Researcher: How does a small protein grip a mostly helical surface where greasy side chains lie among charged ones? It has to cover the former without stranding the latter away from water. The target is a DNA alkylation repair protein from Bacillota, possibly a single domain of it, and the binder is a 94-residue miniprotein.

Target sequence: MTCNEIISQLQAMSSEKHKANVIKLGIPEENSIGVSTTEIRALAKKIEKSQDLAYELWQSGYHEARLLAVLLFDKKKTTLEEVDTLMSDVVSWDLCDHLCKNLIVKMKDFDQLITLWITSQHTYKNGALLR

Starting binder: MGMPELALLRAILNDPEFLEEIMKKAEPYVNEEARRKGEEAGERFIKAKTPEENQKIVEEYQKAVGVDDGIFLFMNQIFAFGKVMKKEFERAAQ

The predicted pose of the binder on its target:
Amino acid sequence: MTCNEIISQLQAMSSEKHKANVIKLGIPEENSIGVSTTEIRALAKKIEKSQDLAYELWQSGYHEARLLAVLLFDKKKTTLEEVDTLMSDVVSWDLCDHLCKNLIVKMKDFDQLITLWITSQHTYKNGALLR
Amino acid sequence: MGMPELALLRAILNDPEFLEEIMKKAEPYVNEEARRKGEEAGERFIKAKTPEENQKIVEEYQKAVGVDDGIFLFMNQIFAFGKVMKKEFERAAQ
């Protein structure tokens, strides 16, 4: 599926109830489609993981496209620099929690970084996520 | 504590296998004040309904244990709140 096809499907799933919930999170109306996280996860299961597709969805600016994009990044191919860039776009707690829970803490690079910081006490502060 | 750091703490506390591994590594660096005050703060943290409540609890905990270093604070929170969360995982398994 292409990015445009996926966004069209998200828009077809829109409900006014869920759109109001997204706006309450502080998301501008033009970036709010109104799709539940249950439906987003179900759609993600039908889509093969792809860094390019996930990034295209993220760049659309739609809140629900970003929630979906997090589920389509391959944790083995995603770098801490990419995640730092994604986090700089995040303005809502739900997306922040979603990004951390479903991608960041599951990345091998994150586990290695945390282990190094715990054992060093004099950690160098190169990771923007833990400043 | 900022939004990303709090979200990471919440994500770690809700991953039982990762939490167990990280708690073992954090234990030697844990402040005695953090251990003593951690049960009450951790109980409040896991029961809180919003990230804003979580943030307030973390700020109160930081003040109470007197830790200014962000990474050191993070390790103390993992261990102390993790002990409470580990008990919740054990209760849920019964």
């Amino acid at each position: 599926m292409t990015c445009n096809e996926i966004i069209s499907q998200l828009q077809a799933m829109s409900s006014e109830k869920h759109k109001a919930n997204v706006i309450k999170l502080g998301i501008p109306e033009e970036n709010s489609i109104g799709v539940s996280t249950t439906e987003i996860r179900a759609l993600a299961k039908k889509i093969e993981k792809s860094q390019d597709l996930a990034y295209e969805l993220w760049q659309s600016g739609y809140h629900e496209a970003r929630l979906l994009a997090v589920l389509l990044f391959d944790k083995k191919k995603t770098t801490l620099e990419e995640v730092d860039t994604l986090m700089s776009d995040v303005v809502s707690w739900d997306l922040c929690d979603h990004l951390c829970k479903n991608l960041i803490v599951k990345m091998k690079d994150f586990d290695q970084l945390i282990t190094l910081w715990i054992t060093s006490q004099h950690t160098y502060k190169n990771g923007a996520l833990l400043r | 504590m900022g939004m990303p750091e709090l979200a990471l703490l919440r994500a770690i506390l809700n991953d039982p296998e990762f939490l167990e591994e990280i708690m073992k590594k954090a234990e030697p660096y844990v402040n005695e004040e953090a251990r003593r005050k951690g049960e009450e703060a951790g109980e409040r943290f896991i029961k809180a309904k919003t990230p804003e409540e979580n943030q307030k609890i973390v700020e109160e905990y930081q003040k109470a244990v007197g830790v200014d270093d962000g990474i050191f604070l993070f390790m103390n929170q993992i261990f102390a709140f993790g002990k409470v969360m580990k008990k919740e995982f054990e209760r849920a398994a019964q």

Modeller: Every structure and effect here is computed rather than measured, and comes from comparing how a prediction model rates the interfaces. Each mutant is made from, and judged against, the current lead.

Researcher: Take Ala7→Ser + Arg10→Tyr in binder helix 1. The alanine lies against target Cys96, Asp97 and Cys100, and the arginine forms a salt bridge with that aspartate.

Modeller: The pair is predicted to diminish binding sharply, and no reliable binding mode emerges. Losing the charge pair is a plausible cause, though this mutant cannot separate the swaps.

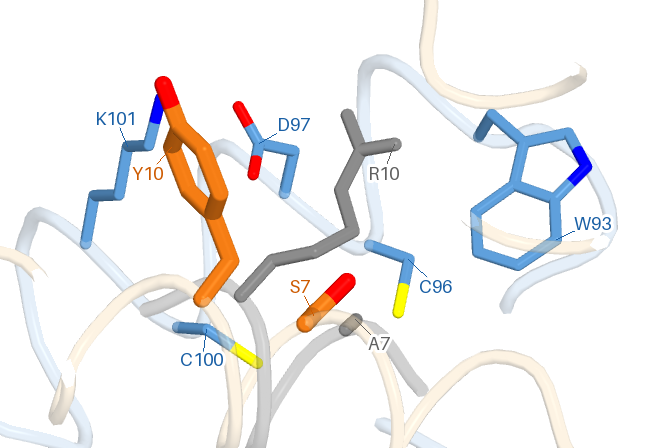
Ala7→Ser + Arg10→Tyr, with old side chains gray, new ones orange and target residues, including Cys96, Asp97 and Cys100, blue. Each close-up shows one of several predicted models, with close polar atoms joined by dashes; only those that persist from model to model count as bonds in the text.

Researcher: What about Glu52→Leu + Met75→Glu? The helix 4 glutamate grazes target Trp93, and the helix 5 methionine rests on target Ile118.

Modeller: This is expected to be a much weaker binder, and its placement is uncertain. A charge beside isoleucine could be costly, but either swap may contribute.

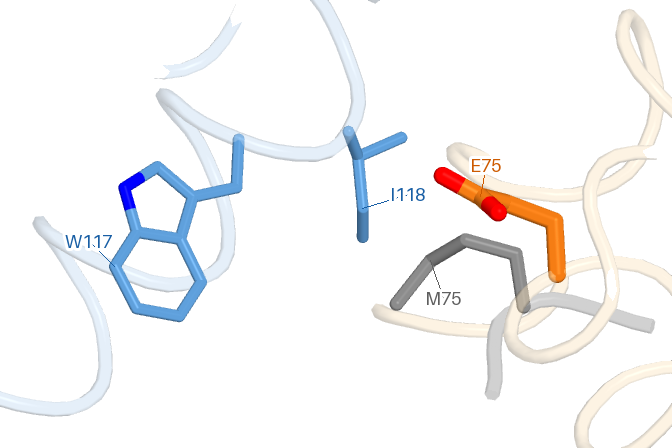
Met75→Glu, overlaid on the earlier pose, near target Trp117 and Ile118.

Researcher: And Met3→Tyr, where helix 1 meets target Ser92, Trp93 and Cys96?

Modeller: It is predicted to be deleterious. The complex has no dependable arrangement; perhaps a rigid ring cannot follow this surface as flexible methionine does.

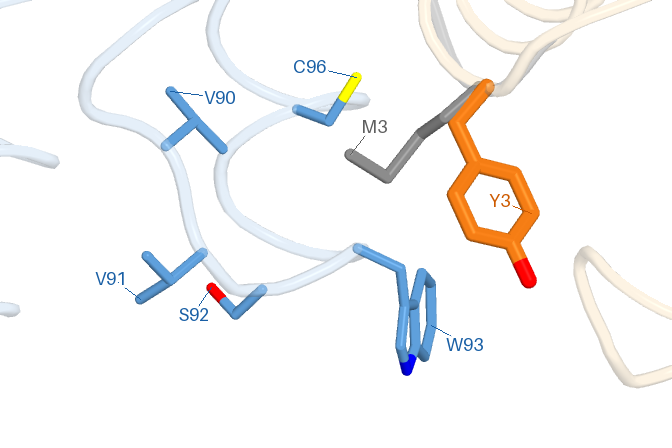
Met3→Tyr beside target Ser92, Trp93 and Cys96.

Researcher: Consider Leu6→Val + Tyr29→Trp. The helix 1 leucine touches target Trp93, and the helix 2 tyrosine touches target Ile118 and Gln121.

Modeller: Together they are predicted to boost binding, and this becomes the current lead. Valine keeps the Trp93 contact, while the new tryptophan hydrogen-bonds to the backbone of target Ile118 and leans on His122. The binder shifts, bringing its Met75 against target Trp117. The indole's broad face and NH donor may help, but neither swap is assessed alone.

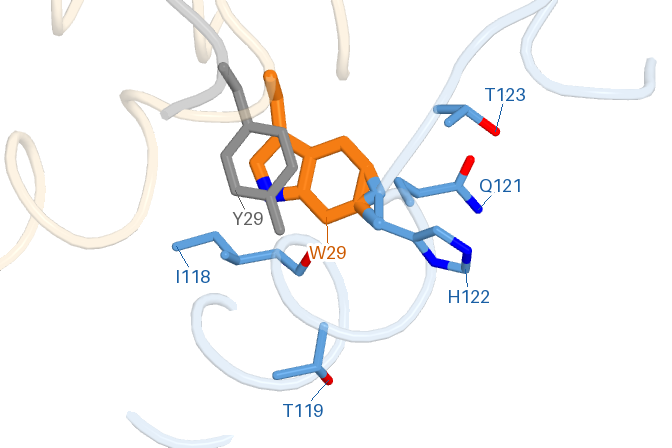
Tyr29→Trp near target Ile118, Gln121 and His122.

Researcher: How does Trp29→Asn + Asn31→Trp fare? It replaces that tryptophan and a loop asparagine lying against target Tyr124.

Modeller: It is predicted to be strongly deleterious, with no trustworthy docking. Asparagine may be too short to replace the indole, or the loop may not accommodate the bulk.

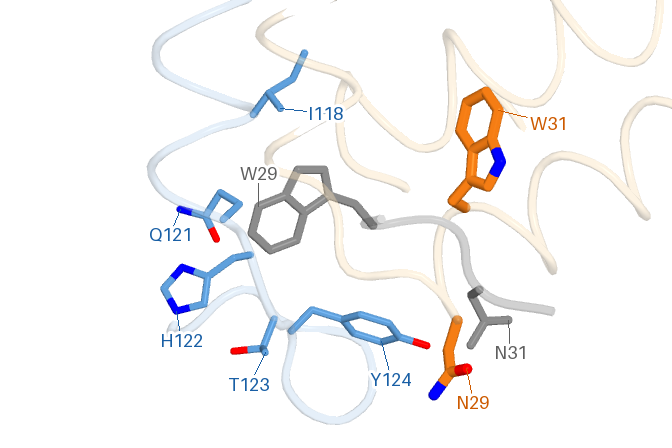
Trp29→Asn + Asn31→Trp, overlaid on the earlier pose, near target Ile118, His122 and Tyr124.

Researcher: What of Ala11→Gln? This helix 1 alanine sits against target Cys100 and Lys101.

Modeller: A far weaker binder is expected. Glutamine keeps both neighbours, but the binder moves. Despite new contacts, including a salt bridge from its Lys25 to target Asp111, that lysine leaves target Ile118, and binder Ile71 and Met75 leave target Trp117. The longer side chain probably levers the helices out of position.

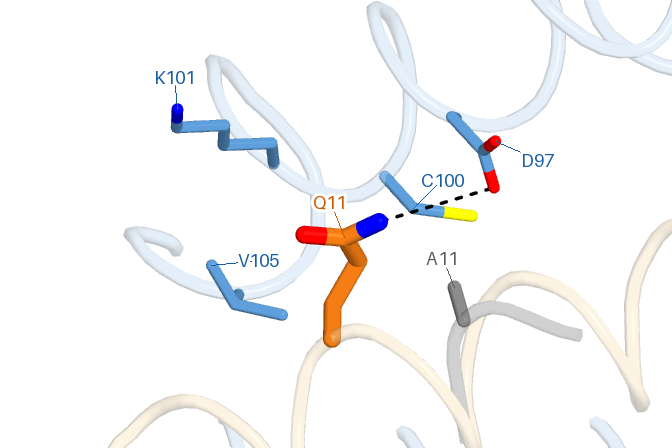
Ala11→Gln beside target Cys100 and Lys101.

Researcher: And Leu8→Ser + Phe18→Asn, in helices 1 and 2? Both old residues contact target Phe110, and the leucine also reaches target Cys100.

Modeller: These swaps are predicted to diminish binding greatly, leaving the orientation unresolved. Two small polar groups probably cover this hydrophobic patch poorly.

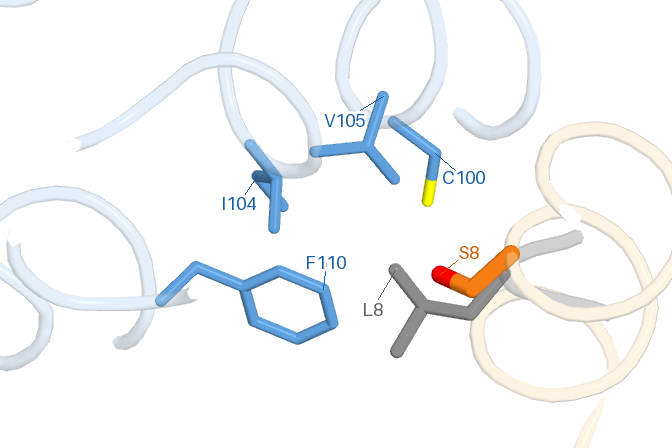
Leu8→Ser, overlaid on the earlier pose, near target Cys100 and Phe110.

Researcher: What does Lys25→Gln do? The helix 2 lysine lies along target Ile118.

Modeller: That mutant is expected to be a weaker binder. Glutamine only brushes target Asp111. As the binder shifts, helix 1 gains contacts, but its Ile22 and Met75 lose target Ile114 and Trp117, respectively. Lysine's long hydrocarbon stem may supply useful packing in this lead.

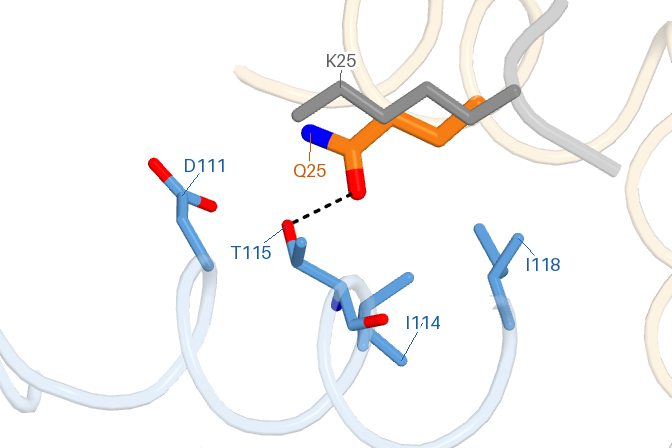
Lys25→Gln near target Asp111, Ile114 and Ile118.

Researcher: How about Arg10→Lys, at the salt bridge with target Asp97?

Modeller: The swap is predicted to diminish binding. The bridge survives and packing is added elsewhere, so the contacts do not explain the loss. Arginine's forked guanidinium may simply pair better with the carboxylate.

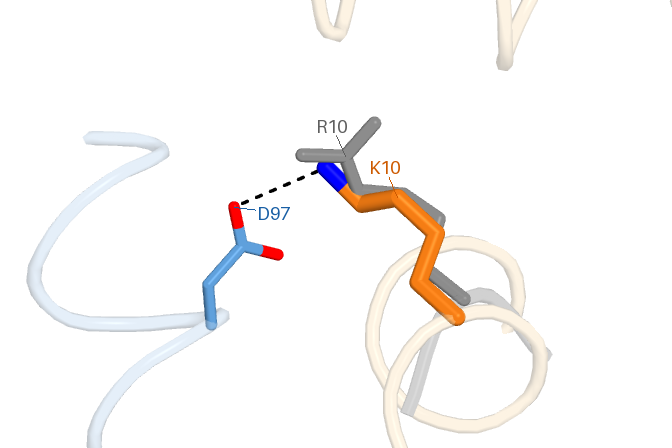
Arg10→Lys beside target Asp97.

Researcher: Take Ala7→Leu + Ile71→Asn. The alanine meets target Cys96 and Asp97, and the helix 5 isoleucine meets target Trp117.

Modeller: The combination is predicted to be highly deleterious, and no convincing complex forms. Crowding by leucine and lost hydrophobic contact at asparagine are both plausible.

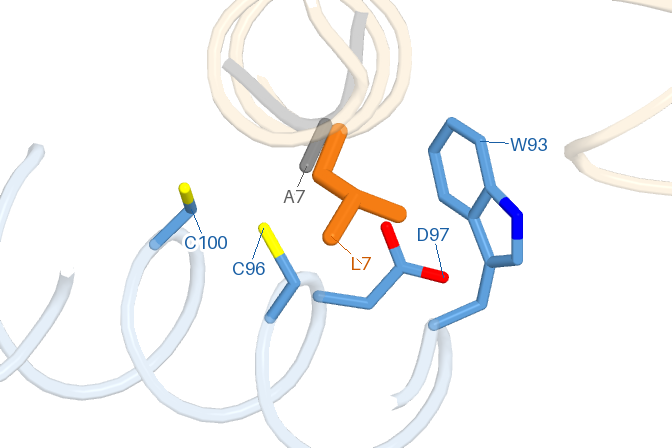
Ala7→Leu, overlaid on the earlier pose, near target Cys96 and Asp97.

Researcher: And Ala7→Phe alone, facing the same Cys96 and Asp97?

Modeller: It is expected to be a much weaker binder, without a settled position. Helix 1 probably runs too close to the target here to admit a ring.

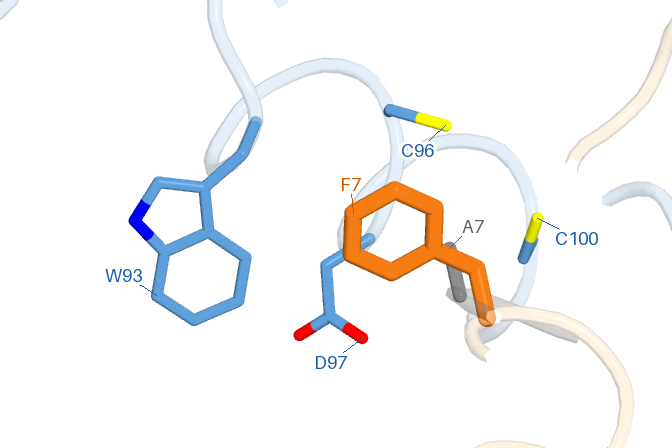
Ala7→Phe near target Trp93, Cys96, Asp97 and Cys100.

Researcher: What about Asp69→Trp, in a binder loop that skims target Leu129?

Modeller: It is predicted to diminish binding severely. Tryptophan finds no lasting partner, and the binder moves: its Lys25 trades target Ile118 for a salt bridge with Asp111, and its Met75 loses target Trp117. Why this loop swap moves the binder is unclear.

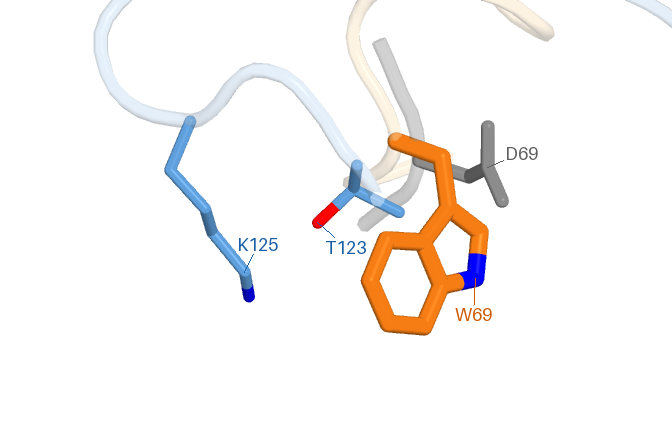
Asp69→Trp near target Thr123 and Lys125, with the old binder overlaid on the new pose.

Researcher: What about Phe18→Leu, where helix 2 rests on target Phe110?

Modeller: This is expected to be a much stronger binder and becomes the current lead, retaining Val6 and Trp29. The binder shifts, and leucine touches both Val105 and Phe110 of the target. A smaller, branched hydrophobe seems to fit this patch better than a flat ring.

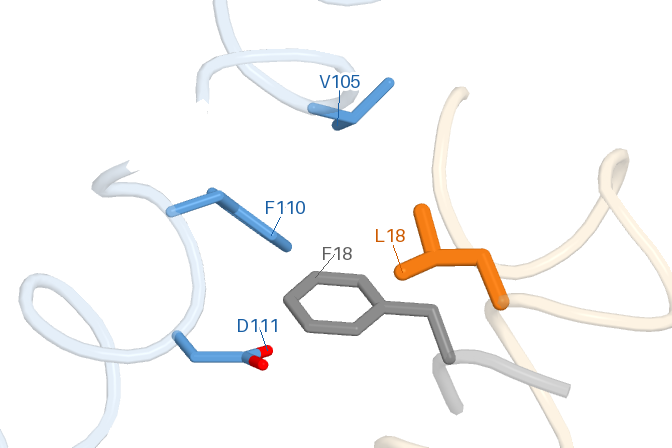
Phe18→Leu beside target Val105 and Phe110.

Researcher: How does Ala7→Ser fare alone? The alanine still contacts target Cys96 and Asp97.

Modeller: It is predicted to be neutral, so the lead keeps alanine. With the binder repositioned, serine holds both contacts, adds target Cys100 and hydrogen-bonds to Asp97, perhaps just repaying the cost of shedding water. That points to Arg10→Tyr as the trouble in the first mutant, although the background differs.

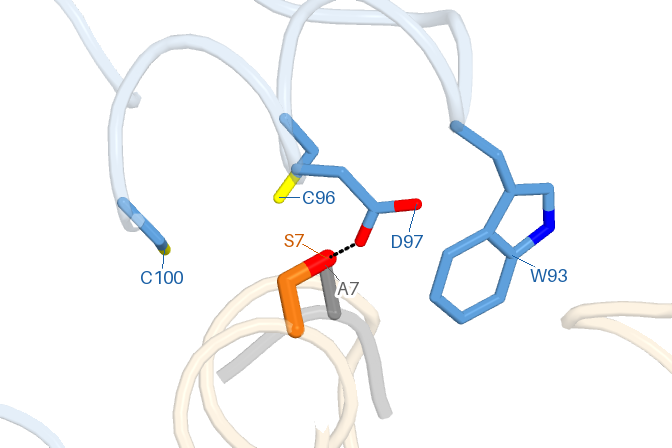
Ala7→Ser beside target Cys96, Asp97 and Cys100.

Researcher: And Arg10→His, replacing the partner of target Asp97?

Modeller: A strongly deleterious effect is predicted. Histidine makes no persistent target contact; being shorter and mostly uncharged, it probably cannot sustain the bridge.

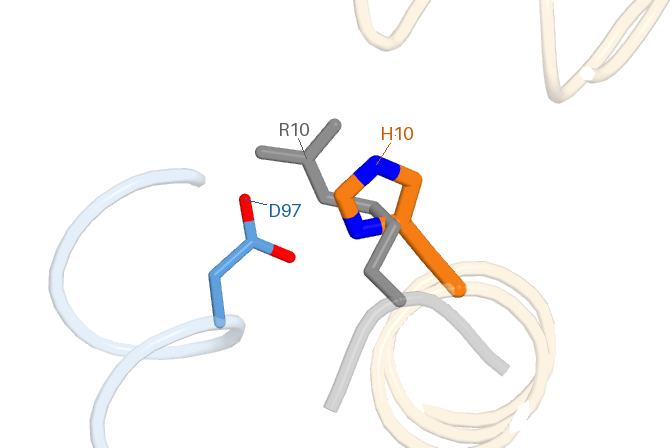
Arg10→His near target Asp97.

Researcher: Consider Ile22→Gln + Trp29→Tyr in helix 2. The isoleucine now only grazes target Phe110, Asp111 and Ile114, while the tryptophan rests on target Ile118.

Modeller: The pair is predicted to be roughly neutral and is not carried forward. Glutamine hydrogen-bonds to target Asp111, while tyrosine has no stable partner. The binder shifts, gaining contacts near its N-terminus and moving its Glu21 away from the like-charged Asp111. Gains and losses may cancel.

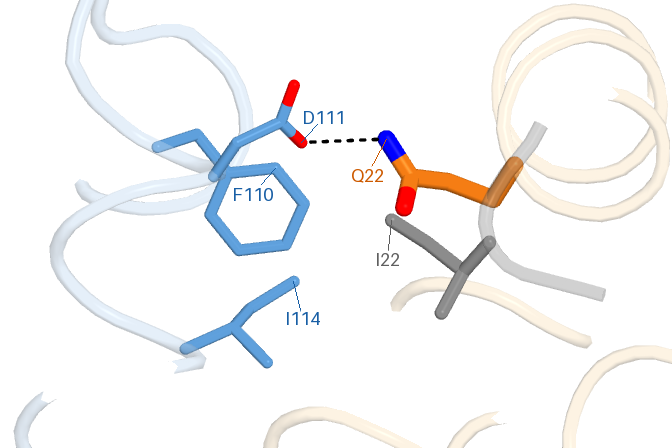
Ile22→Gln near target Phe110, Asp111 and Ile114.

Researcher: What does Ala11→Met do, where alanine meets target Cys100 and Lys101?

Modeller: It is predicted to diminish binding drastically, with no credible placement. Since glutamine also fares badly here, size looks more important than polarity.

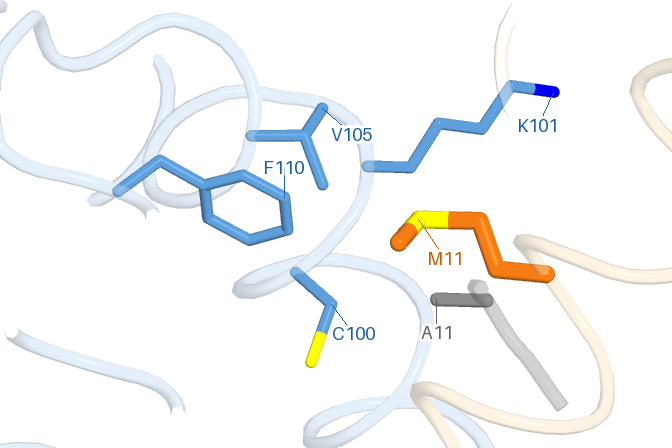
Ala11→Met near target Cys100, Lys101 and Val105.

Researcher: And Leu8→Asp + Lys25→Tyr? The leucine now lies against target Phe110 and Trp117, while the lysine just brushes target Asp111.

Modeller: This mutant is expected to be a far weaker binder, and its docking is uncertain. Burying a carboxylate among aromatic rings is a likely penalty, though tyrosine's share is unknown.

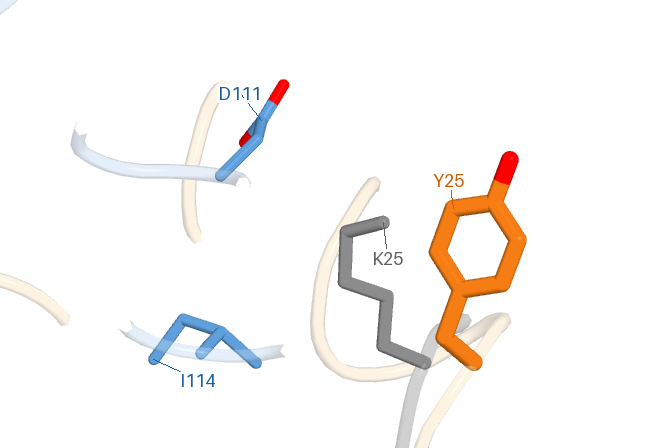
Lys25→Tyr, overlaid on the earlier pose, near target Asp111 and Ile114.

Researcher: How about Met3→Phe + Gln62→Phe? The methionine touches target Ser92, Trp93 and Cys96; the helix 4 glutamine has no regular target partner.

Modeller: Together they are predicted to be very deleterious. Binder Phe3 keeps the first two contacts but misses Cys96, and Phe62 stays unengaged. The binder shifts, and its Leu8 loses target Phe110. A poorly fitting ring at position 3 would agree with the tyrosine result, but the second swap may matter too.

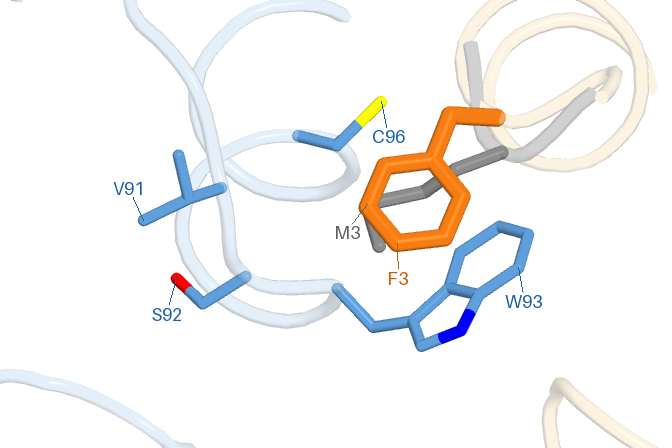
Met3→Phe beside target Ser92, Trp93 and Cys96.

Researcher: Which design ranks highest overall?

Modeller: The one carrying Leu6→Val + Phe18→Leu + Tyr29→Trp. It has a confidently modelled interface and is expected to be a much stronger binder than the start.

Its sequence: MGMPEVALLRAILNDPELLEEIMKKAEPWVNEEARRKGEEAGERFIKAKTPEENQKIVEEYQKAVGVDDGIFLFMNQIFAFGKVMKKEFERAAQ

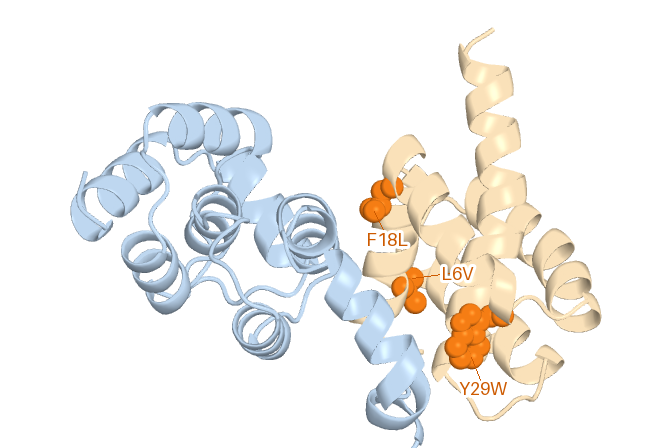
The whole final complex, with the target pale blue, the binder pale orange and side chains that differ from the start as orange spheres.

Researcher: So what does this target want from a binder?

Modeller: The predictions favor a close-fitting helix 1, with flexible Met3 and Val6 against target Trp93, alanine or serine at position 7, and alanine at 11. At binder position 10 they prefer arginine for target Asp97, even over lysine.

They also favor hydrophobic cover across the neighbouring surface: binder Leu8, Ile12 and Leu18 around target Phe110, and binder Trp29, Ile71, Phe74 and Met75 over target Trp117 and Ile118. Leucine at 18 is the clearest single predicted gain, whereas Val6 and Trp29 are supported only as a pair.

The predictions argue against bulk at binder positions 7 and 11, rings at 3, tryptophan at 69 and loss of the salt bridge. Polar replacements at 8, 18, 71 and 75 also look unfavorable, though that evidence comes only from combined swaps.